The target was a ferritin family protein from Chryseomicrobium.

Target sequence: MNTELENVIRDKYEAYYHYRQLYDHTRDKTLRKSILHIAEDEKAHYEMFQQLYFLLTGDYVKNLKKPEPFSDNRQFLHHALEKELDAADHYKMLVLKAQGSEHVTPFWIAMHDEMEHAIRLQTYLYEFDERS

Starting nanobody, numbered sequentially along the chain: QVQLVESGGGLVQPGGSLRLSCVDSRSDDNILFSNWYRQAPGKERELVAALLLDKGASYADSVKGRFTISRDNAKNTVYLQMRDLKPEDTAVYYCNLLYLRNLSNSPWGQGTQVTVSS

This is the structural model for those sequences.
Amino acid sequence: MNTELENVIRDKYEAYYHYRQLYDHTRDKTLRKSILHIAEDEKAHYEMFQQLYFLLTGDYVKNLKKPEPFSDNRQFLHHALEKELDAADHYKMLVLKAQGSEHVTPFWIAMHDEMEHAIRLQTYLYEFDERS
Amino acid sequence: QVQLVESGGGLVQPGGSLRLSCVDSRSDDNILFSNWYRQAPGKERELVAALLLDKGASYADSVKGRFTISRDNAKNTVYLQMRDLKPEDTAVYYCNLLYLRNLSNSPWGQGTQVTVSS
Repeated sequence: MNTELENVIRDKYEAYYHYRQLYDHTRDKTLRKSILHIAEDEKAHYEMFQQLYFLLTGDYVKNLKKPEPFSDNRQFLHHALEKELDAADHYKMLVLKAQGSEHVTPFWIAMHDEMEHAIRLQTYLYEFDERS
Repeated sequence: QVQLVESGGGLVQPGGSLRLSCVDSRSDDNILFSNWYRQAPGKERELVAALLLDKGASYADSVKGRFTISRDNAKNTVYLQMRDLKPEDTAVYYCNLLYLRNLSNSPWGQGTQVTVSS
């Protein structure tokens, strides 16, 4: 559990910076607002899972590094969409395993939000493909 | 507009006690985590105590056995009871609530100063 949660925390930390990068490179007002929503959710998930990690271990994950910038928006969008859908499935498994535990609620929230993010990314990718 | 208001800080001698309060103006939303953070001068903000829903409390090693986090749902108030205070506990203390319906809307208040000095 602790190693798995450490990986989740790292993924959320890195995803925040990547979605901020995408936000910075997005000009459409509606798409910018949608990507900002994802970035803010990733930051909130990072804080939520650090707090769960603190609850379980008495400490929080340290020495996290900002990710390398991605170089291609379209490629990033494809990878991010797949990653969000895969994460939703993974959180579903964690919810099922944690039934009856107070620790289940963070995984439910993450599972729900990852599906919302996938919808937002699909919309962005559709708009991007229409322009190119 | 939602704001968290921390209170109960002050100047206290080593070994003393204080009870911090955090009042939440959003009475109709469920809280996932109730947290207390602190920030000493020149240091980063650190998580000191966390309460998941109303069930599980956890504490930083530096405060275990001395601090207790609790919540009064009827008053929408989160407490941090601090006992056996030490000079290293000197900091600005902030509460932070993560809401079940809107995780991303969790602003910070101005905090309350705790000073432990002989």

All structures were predicted, and every binding outcome was computed from them rather than measured.

## Trial 1: Lys55, Ser58 and Asn102

The binder replacements were Lys55 to Gly and Ser58 to Gly in CDR2, and Asn102 to Asp in CDR3. Lys55 had rested against target Glu102, Ser58 had packed against target Phe54 and Leu55 and hydrogen-bonded to their backbone, and Asn102 had no consistent partner.

Predicted binding was greatly improved, and this became the working design. Binder Gly58 only grazed the target, and Gly55 and Asp102 made no lasting contact. Binder Ser104 gained a hydrogen bond to the backbone of target Glu40, while Leu100 and Leu103 lost some packing. The glycines may have let CDR2 settle differently, but the contacts did not explain so large a gain.

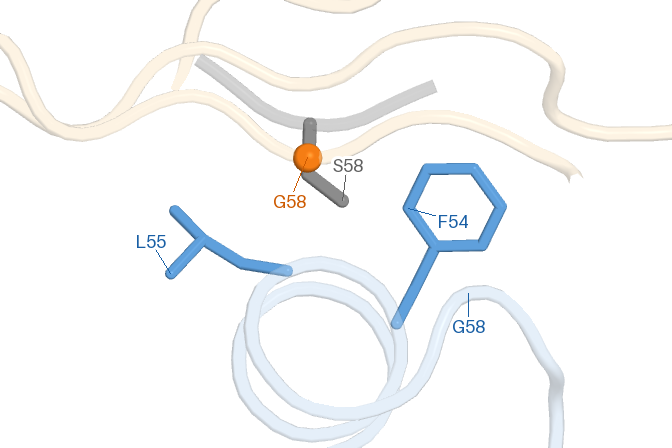
Binder Ser58 to Gly, with the old side chain in gray, the new residue in orange, and target Phe54, Leu55 and Gly58 in blue. Here and below, any dashes link polar atoms that lie close in one sampled model; the description keeps to bonds found in a majority of the models.

## Trial 2: Phe33 and Leu103

This trial combined Phe33 to Leu in CDR1 with Leu103 to Pro in CDR3. Phe33 had lain against target Gln51, Leu52 and Leu55, and Leu103 against target Ile109.

The variant greatly underperformed the working design in silico and could not be placed reliably on the target. Losing the aromatic ring, constraining CDR3 with proline, or both could have been responsible.

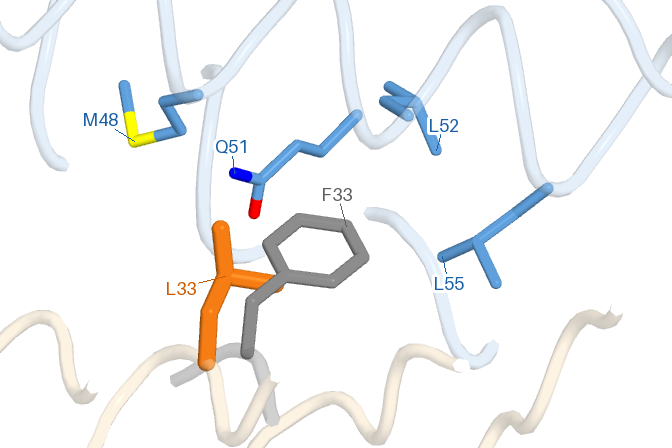
Binder Phe33 to Leu beside target Met48, Gln51, Leu52 and Leu55.

## Trial 3: Phe33, Leu100 and Leu103

Phe33 to Leu and Leu103 to Pro were tried again, together with Leu100 to Ser. Binder Leu100 had only brushed target Thr105 and Ile109.

The set was predicted to be strongly deleterious. Again no dependable binding arrangement emerged, so the small polar serine did not rescue the other two replacements.

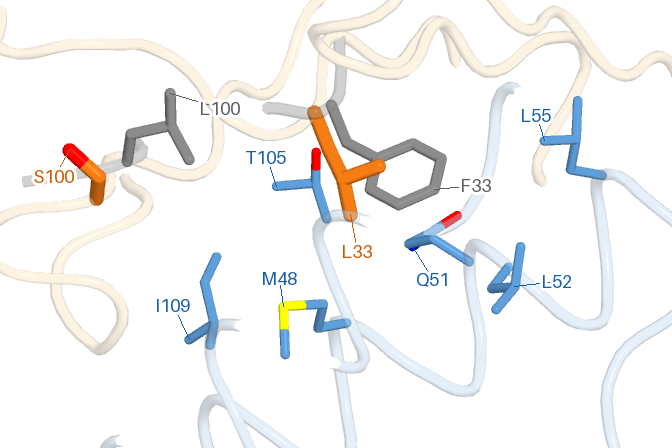
Binder Phe33 to Leu and Leu100 to Ser near target Gln51, Leu52, Leu55, Thr105 and Ile109.

## Trial 4: Leu100 and Leu103

Leu100 to Ser and Leu103 to Pro replaced the two CDR3 leucines near target Ile109, leaving Phe33 intact.

Predicted binding was reduced. Ser100 grazed target Ile109, Pro103 grazed target Lys43 and Ala44, and the hydrogen bond from binder Ser104 disappeared, suggesting looser CDR3 packing. Trial 3 differed only by Phe33 to Leu and suffered a larger loss, which supported a role for the aromatic ring against the target helix.

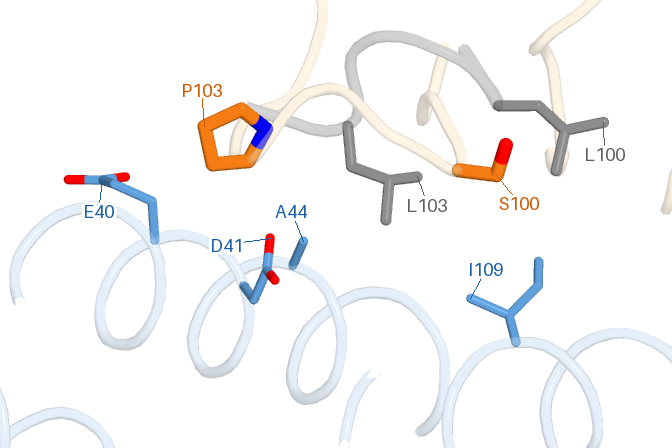
Binder Leu103 to Pro and Leu100 to Ser near target Glu40, Asp41, Ala44 and Ile109, with the old binder laid onto the new pose.

## Trial 5: Phe33, Leu100 and Asp102

Phe33 to Leu and Leu100 to Ser were joined by the reversal of binder Asp102 to Asn. Of the three old residues, only Phe33 had packed firmly against the target.

The combination was predicted to be very harmful, and the binder's placement was uncertain. With Leu103 retained here, loss of the Phe33 ring was the likeliest cause shared with trials 2 and 3.

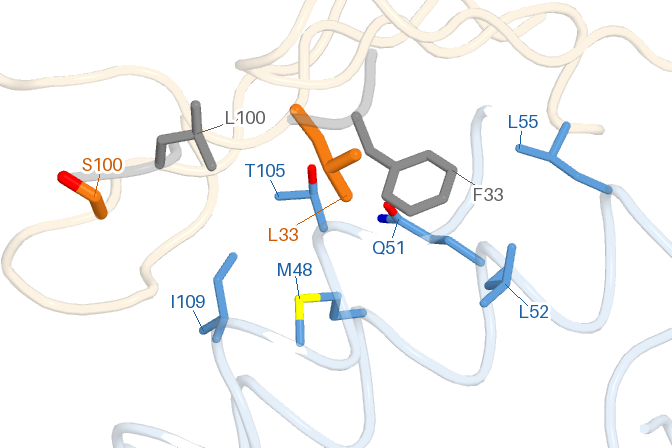
Binder Phe33 to Leu and Leu100 to Ser with target Met48, Gln51, Leu52, Leu55, Thr105 and Ile109.

## Trial 6: Leu32 and Ser104

The replacements were Leu32 to Gln and Ser104 to Gly. Binder Leu32 had packed against target Met48 and Thr105, and Ser104 had bonded to the backbone of target Glu40.

Predicted binding fell sharply, and no reliable complex was obtained. A polar amide may have suited the methionine surface poorly, although its effect could not be separated from that of losing the serine hydroxyl.

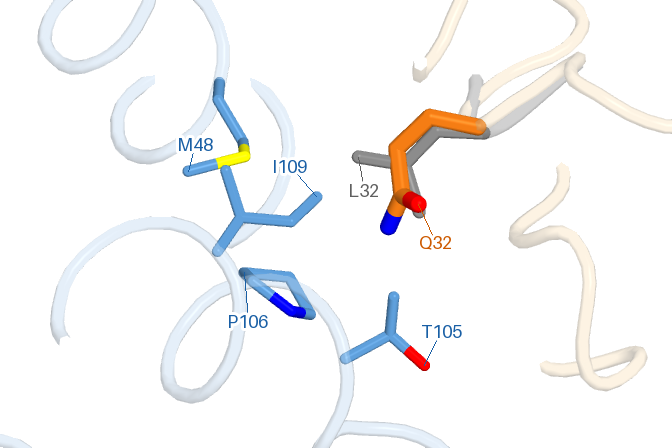
Binder Leu32 to Gln beside target Met48, Thr105, Pro106 and Ile109.

## Trial 7: Phe33, Ala50 and Ser104

This trial made Phe33 to Lys, Ala50 to Ile and Ser104 to Glu. On the target, Phe33 had contacted Gln51, Leu52 and Leu55, Ala50 had contacted Phe54, and Ser104 the Glu40 backbone.

In silico, the variant underperformed by a wide margin, and its contacts could not be assigned. A charge beside the target's leucines was plausibly costly, though the bulkier isoleucine or the glutamate could also have contributed.

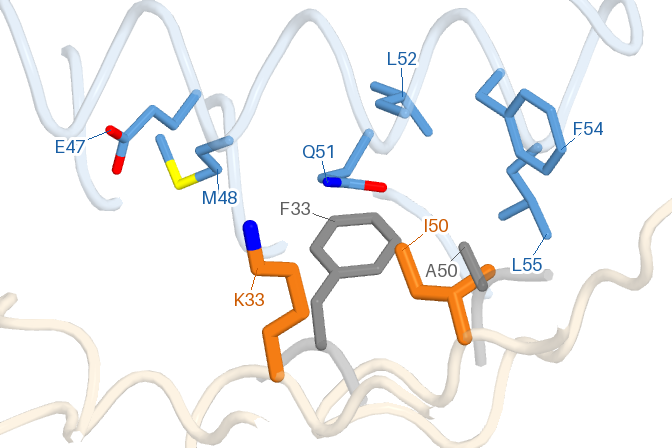
Binder Phe33 to Lys and Ala50 to Ile near target Gln51, Leu52, Phe54 and Leu55.

## Trial 8: Leu52 and Tyr59

CDR2 received Leu52 to Ala and Tyr59 to Arg. Binder Leu52 had spanned target Leu55, Glu102 and His103, whereas Tyr59 had only skimmed target Phe54 and Gly58.

The pair was predicted to be strongly deleterious. Ala52 reached only target Leu55, while Arg59 kept the same faint contacts as tyrosine. Losing the leucine's bridge between two target helices was therefore the more likely cause.

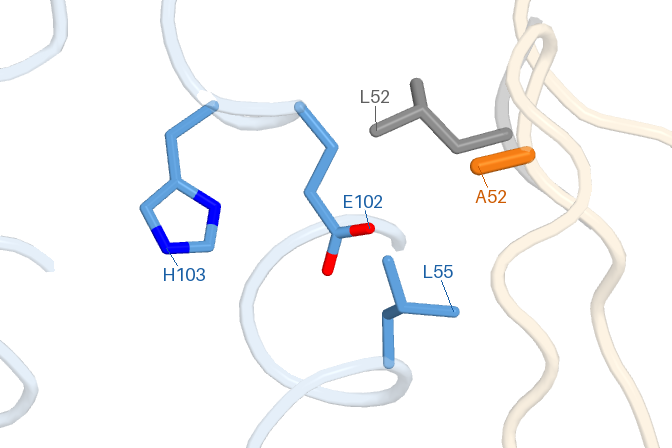
Binder Leu52 to Ala with target Leu55, Glu102 and His103.

## Trial 9: Ala50 and Tyr59

CDR2 received Ala50 to Asn and Tyr59 to Val. Ala50 had rested on target Phe54, and Tyr59 had lightly touched target Phe54 and Gly58.

The variant outperformed the working design in silico and took its place. Asn50 hydrogen-bonded to the backbone of target Gln51 and packed against target Phe54 and Leu55, while Val59 remained peripheral. The backbone of binder Gly56 gained a hydrogen bond to target Glu102. Binder Ser104 lost its bond, and Asn35 lost its packing against target Gln51 but still bonded to it. The compact Asn50 amide probably helped by adding both a polar contact and packing, although it was not tested alone.

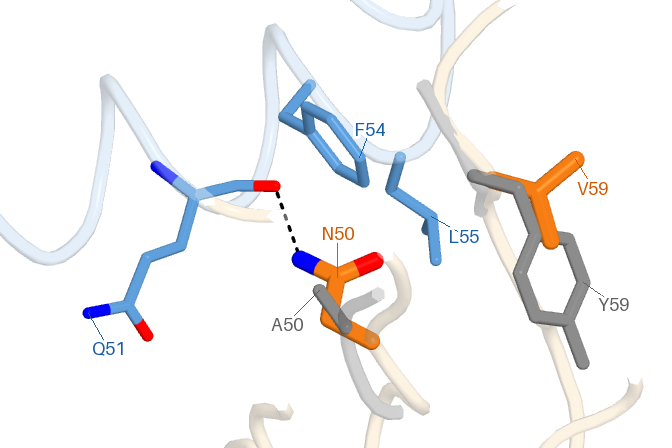
Binder Ala50 to Asn and Tyr59 to Val near target Gln51, Phe54 and Leu55.

## Trial 10: Leu53 and Asn96

Leu53 to Phe and Asn96 to Arg altered two marginal binder positions. Leu53 had brushed target Glu102 and Thr105, and Asn96 target Gln51.

The pair was predicted to be neutral and was not carried forward. Phe53 packed against target Thr105 and binder Leu103 against target Met48, while Arg96 found no consistent partner. These gains may have been offset as binder Asp54 came against the like-charged target Glu102 and binder Leu52 lost its packing with target His103.

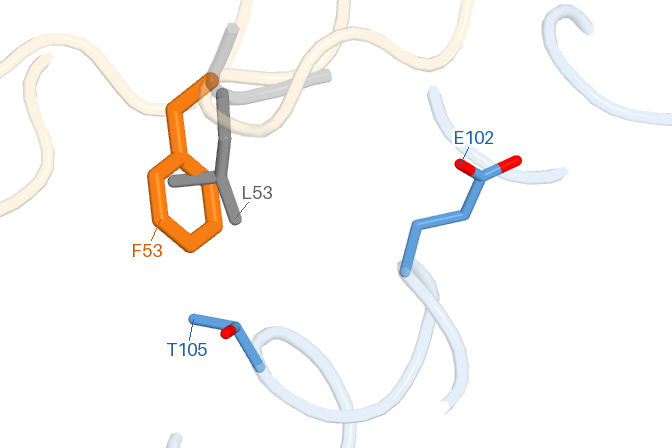
Binder Leu53 to Phe beside target Glu102 and Thr105.

## Trial 11: Gly58 and Leu98

The binder replacements were Gly58 to Tyr and Leu98 to Gly. The glycine had grazed target Phe54 and Leu55, and Leu98 in CDR3 had packed against target Met48.

Predicted binding was greatly reduced, with no well-defined complex. Tyrosine may have crowded the end of the target helix, while glycine removed a nonpolar partner of Met48.

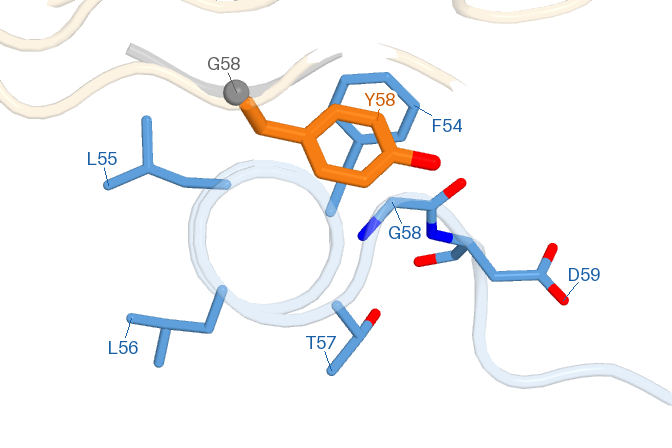
Binder Gly58 to Tyr near target Phe54 through Asp59, with the variant laid onto the earlier design's pose.

## Trial 12: Leu32 and Leu98

Leu32 to Arg and Leu98 to Ile changed both binder residues covering target Met48. Leu32 had also contacted target Thr105.

Together they were predicted to be very harmful, and the binding geometry was unresolved. Either a charge on this largely nonpolar patch or the different branching of isoleucine could have disrupted the fit.

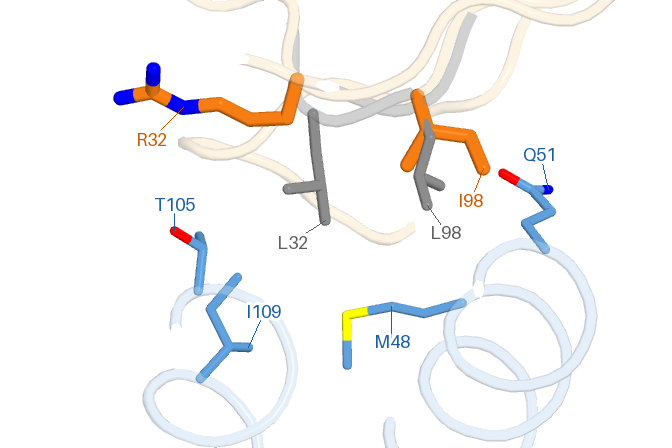
Binder Leu32 to Arg and Leu98 to Ile near target Met48, Gln51, Thr105 and Ile109, with the variant laid onto the earlier design's pose.

## Trial 13: Asn35 and Leu98

This trial paired Asn35 to Pro with Leu98 to Gln. Binder Asn35 had hydrogen-bonded to target Gln51, and Leu98 had lain against target Met48.

The variant underperformed severely in silico. Pro35 scarcely reached Gln51, and Gln98 made no lasting contact. Binder Asn50 and Gly56 lost their hydrogen bonds, and binder Leu52 its packing against target Glu102. Extra packing by Phe33 and a bond from binder Tyr37 to Gln51 apparently did not compensate. Proline lacks the amide and glutamine is polar, so both replacements may have unsettled the interface.

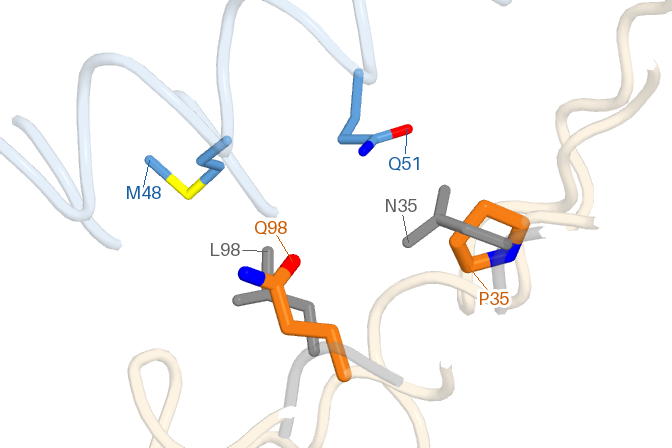
Binder Leu98 to Gln and Asn35 to Pro with target Met48 and Gln51.

## Trial 14: Asp54 and Leu98

The replacements were Asp54 to Asn and Leu98 to Ile. Binder Asp54 had skimmed target Glu102, and Leu98 had contacted target Met48.

Predicted binding was essentially unchanged, and the working design was kept. Asn54 remained marginal, while Ile98 packed against target Glu47 and Gln51. Binder Tyr37 and Asn50 gained bonds to Gln51 as Asn35 lost its own. Binder Leu32 reached target Ile109, and binder Leu52 lost its packing with target Glu102. Isoleucine thus seemed tolerable, making Arg32 the likelier cause in trial 12.

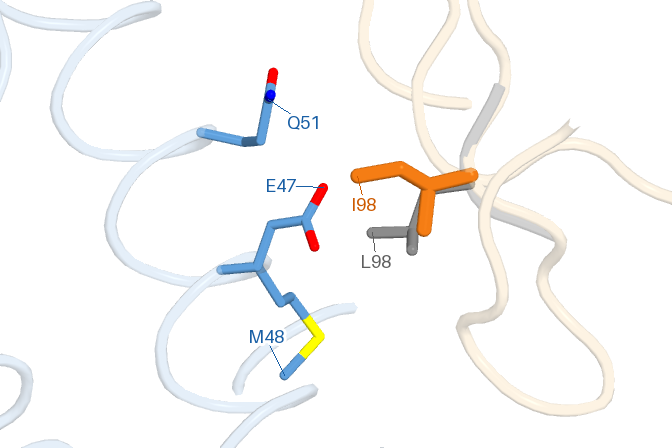
Binder Leu98 to Ile beside target Glu47, Met48 and Gln51.

## Trial 15: Leu32, Asn50 and Val59

Leu32 to Phe, Asn50 to Tyr and Val59 to Glu were made together. On the target, Leu32 had contacted Met48 and Thr105, Asn50 had engaged Phe54, Leu55 and the Gln51 backbone, and Val59 had brushed Phe54 and Gly58.

The set was predicted to be strongly deleterious and gave no trustworthy placement. The rings may have been too large for these sites, though an effect of the new charge could not be excluded.

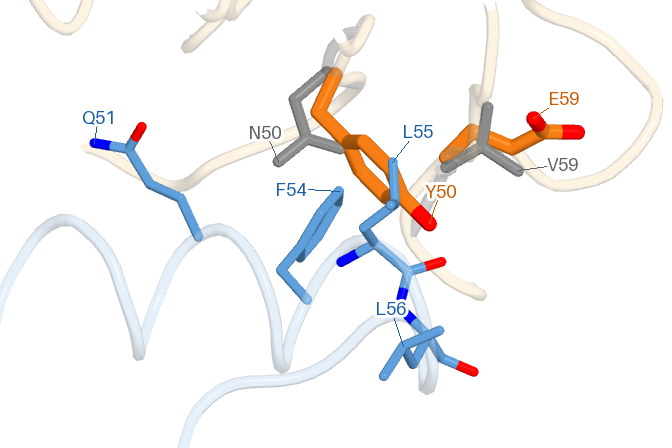
Binder Asn50 to Tyr and Val59 to Glu near target Gln51, Phe54, Leu55 and Leu56, with the variant laid onto the earlier design's pose.

## Final design and target preferences

The best design came from trial 9 and carried Ala50 to Asn, Lys55 to Gly, Ser58 to Gly, Tyr59 to Val and Asn102 to Asp. It greatly outperformed the starting nanobody in silico, and its interface was predicted with moderate confidence.

Final sequence: QVQLVESGGGLVQPGGSLRLSCVDSRSDDNILFSNWYRQAPGKERELVANLLLDGGAGVADSVKGRFTISRDNAKNTVYLQMRDLKPEDTAVYYCNLLYLRDLSNSPWGQGTQVTVSS

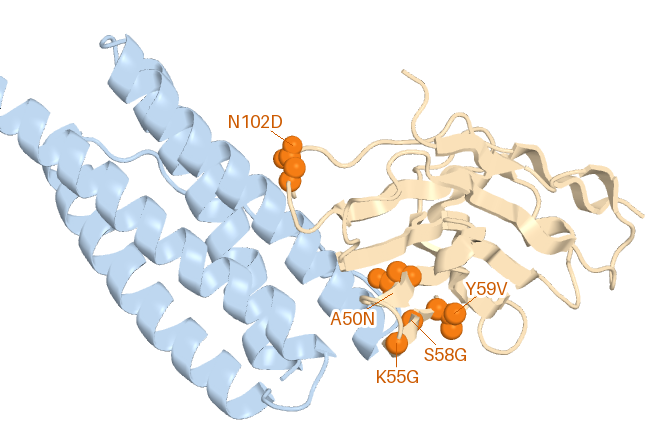
The final complex, with the target in pale blue, the binder in pale orange and side chains that differ from the start as orange spheres.

The predictions favored nonpolar coverage of the target helix from Met48 to Leu55. On the binder, this meant aliphatic side chains at 32 and 98 near target Met48, an aromatic ring at 33 against target Gln51 and Leu52, and leucine at 52 bridging target Leu55, Glu102 and His103. Framework Leu47 and Ala60 also contacted target Phe54 but were never varied. The favored polar contacts ran from binder Asn35 and Asn50 to target Gln51, and from the Gly56 backbone to target Glu102, in a CDR2 with glycines at 55 and 58.

The predictions disfavored variants with polar or charged residues at binder positions 32, 33 or 98, smaller side chains at 33, 52 or 98, large rings at 32, 50 or 58, or proline at 35 or 103. Because every trial combined replacements, these preferences remained inferences, with the most direct support for keeping Phe33.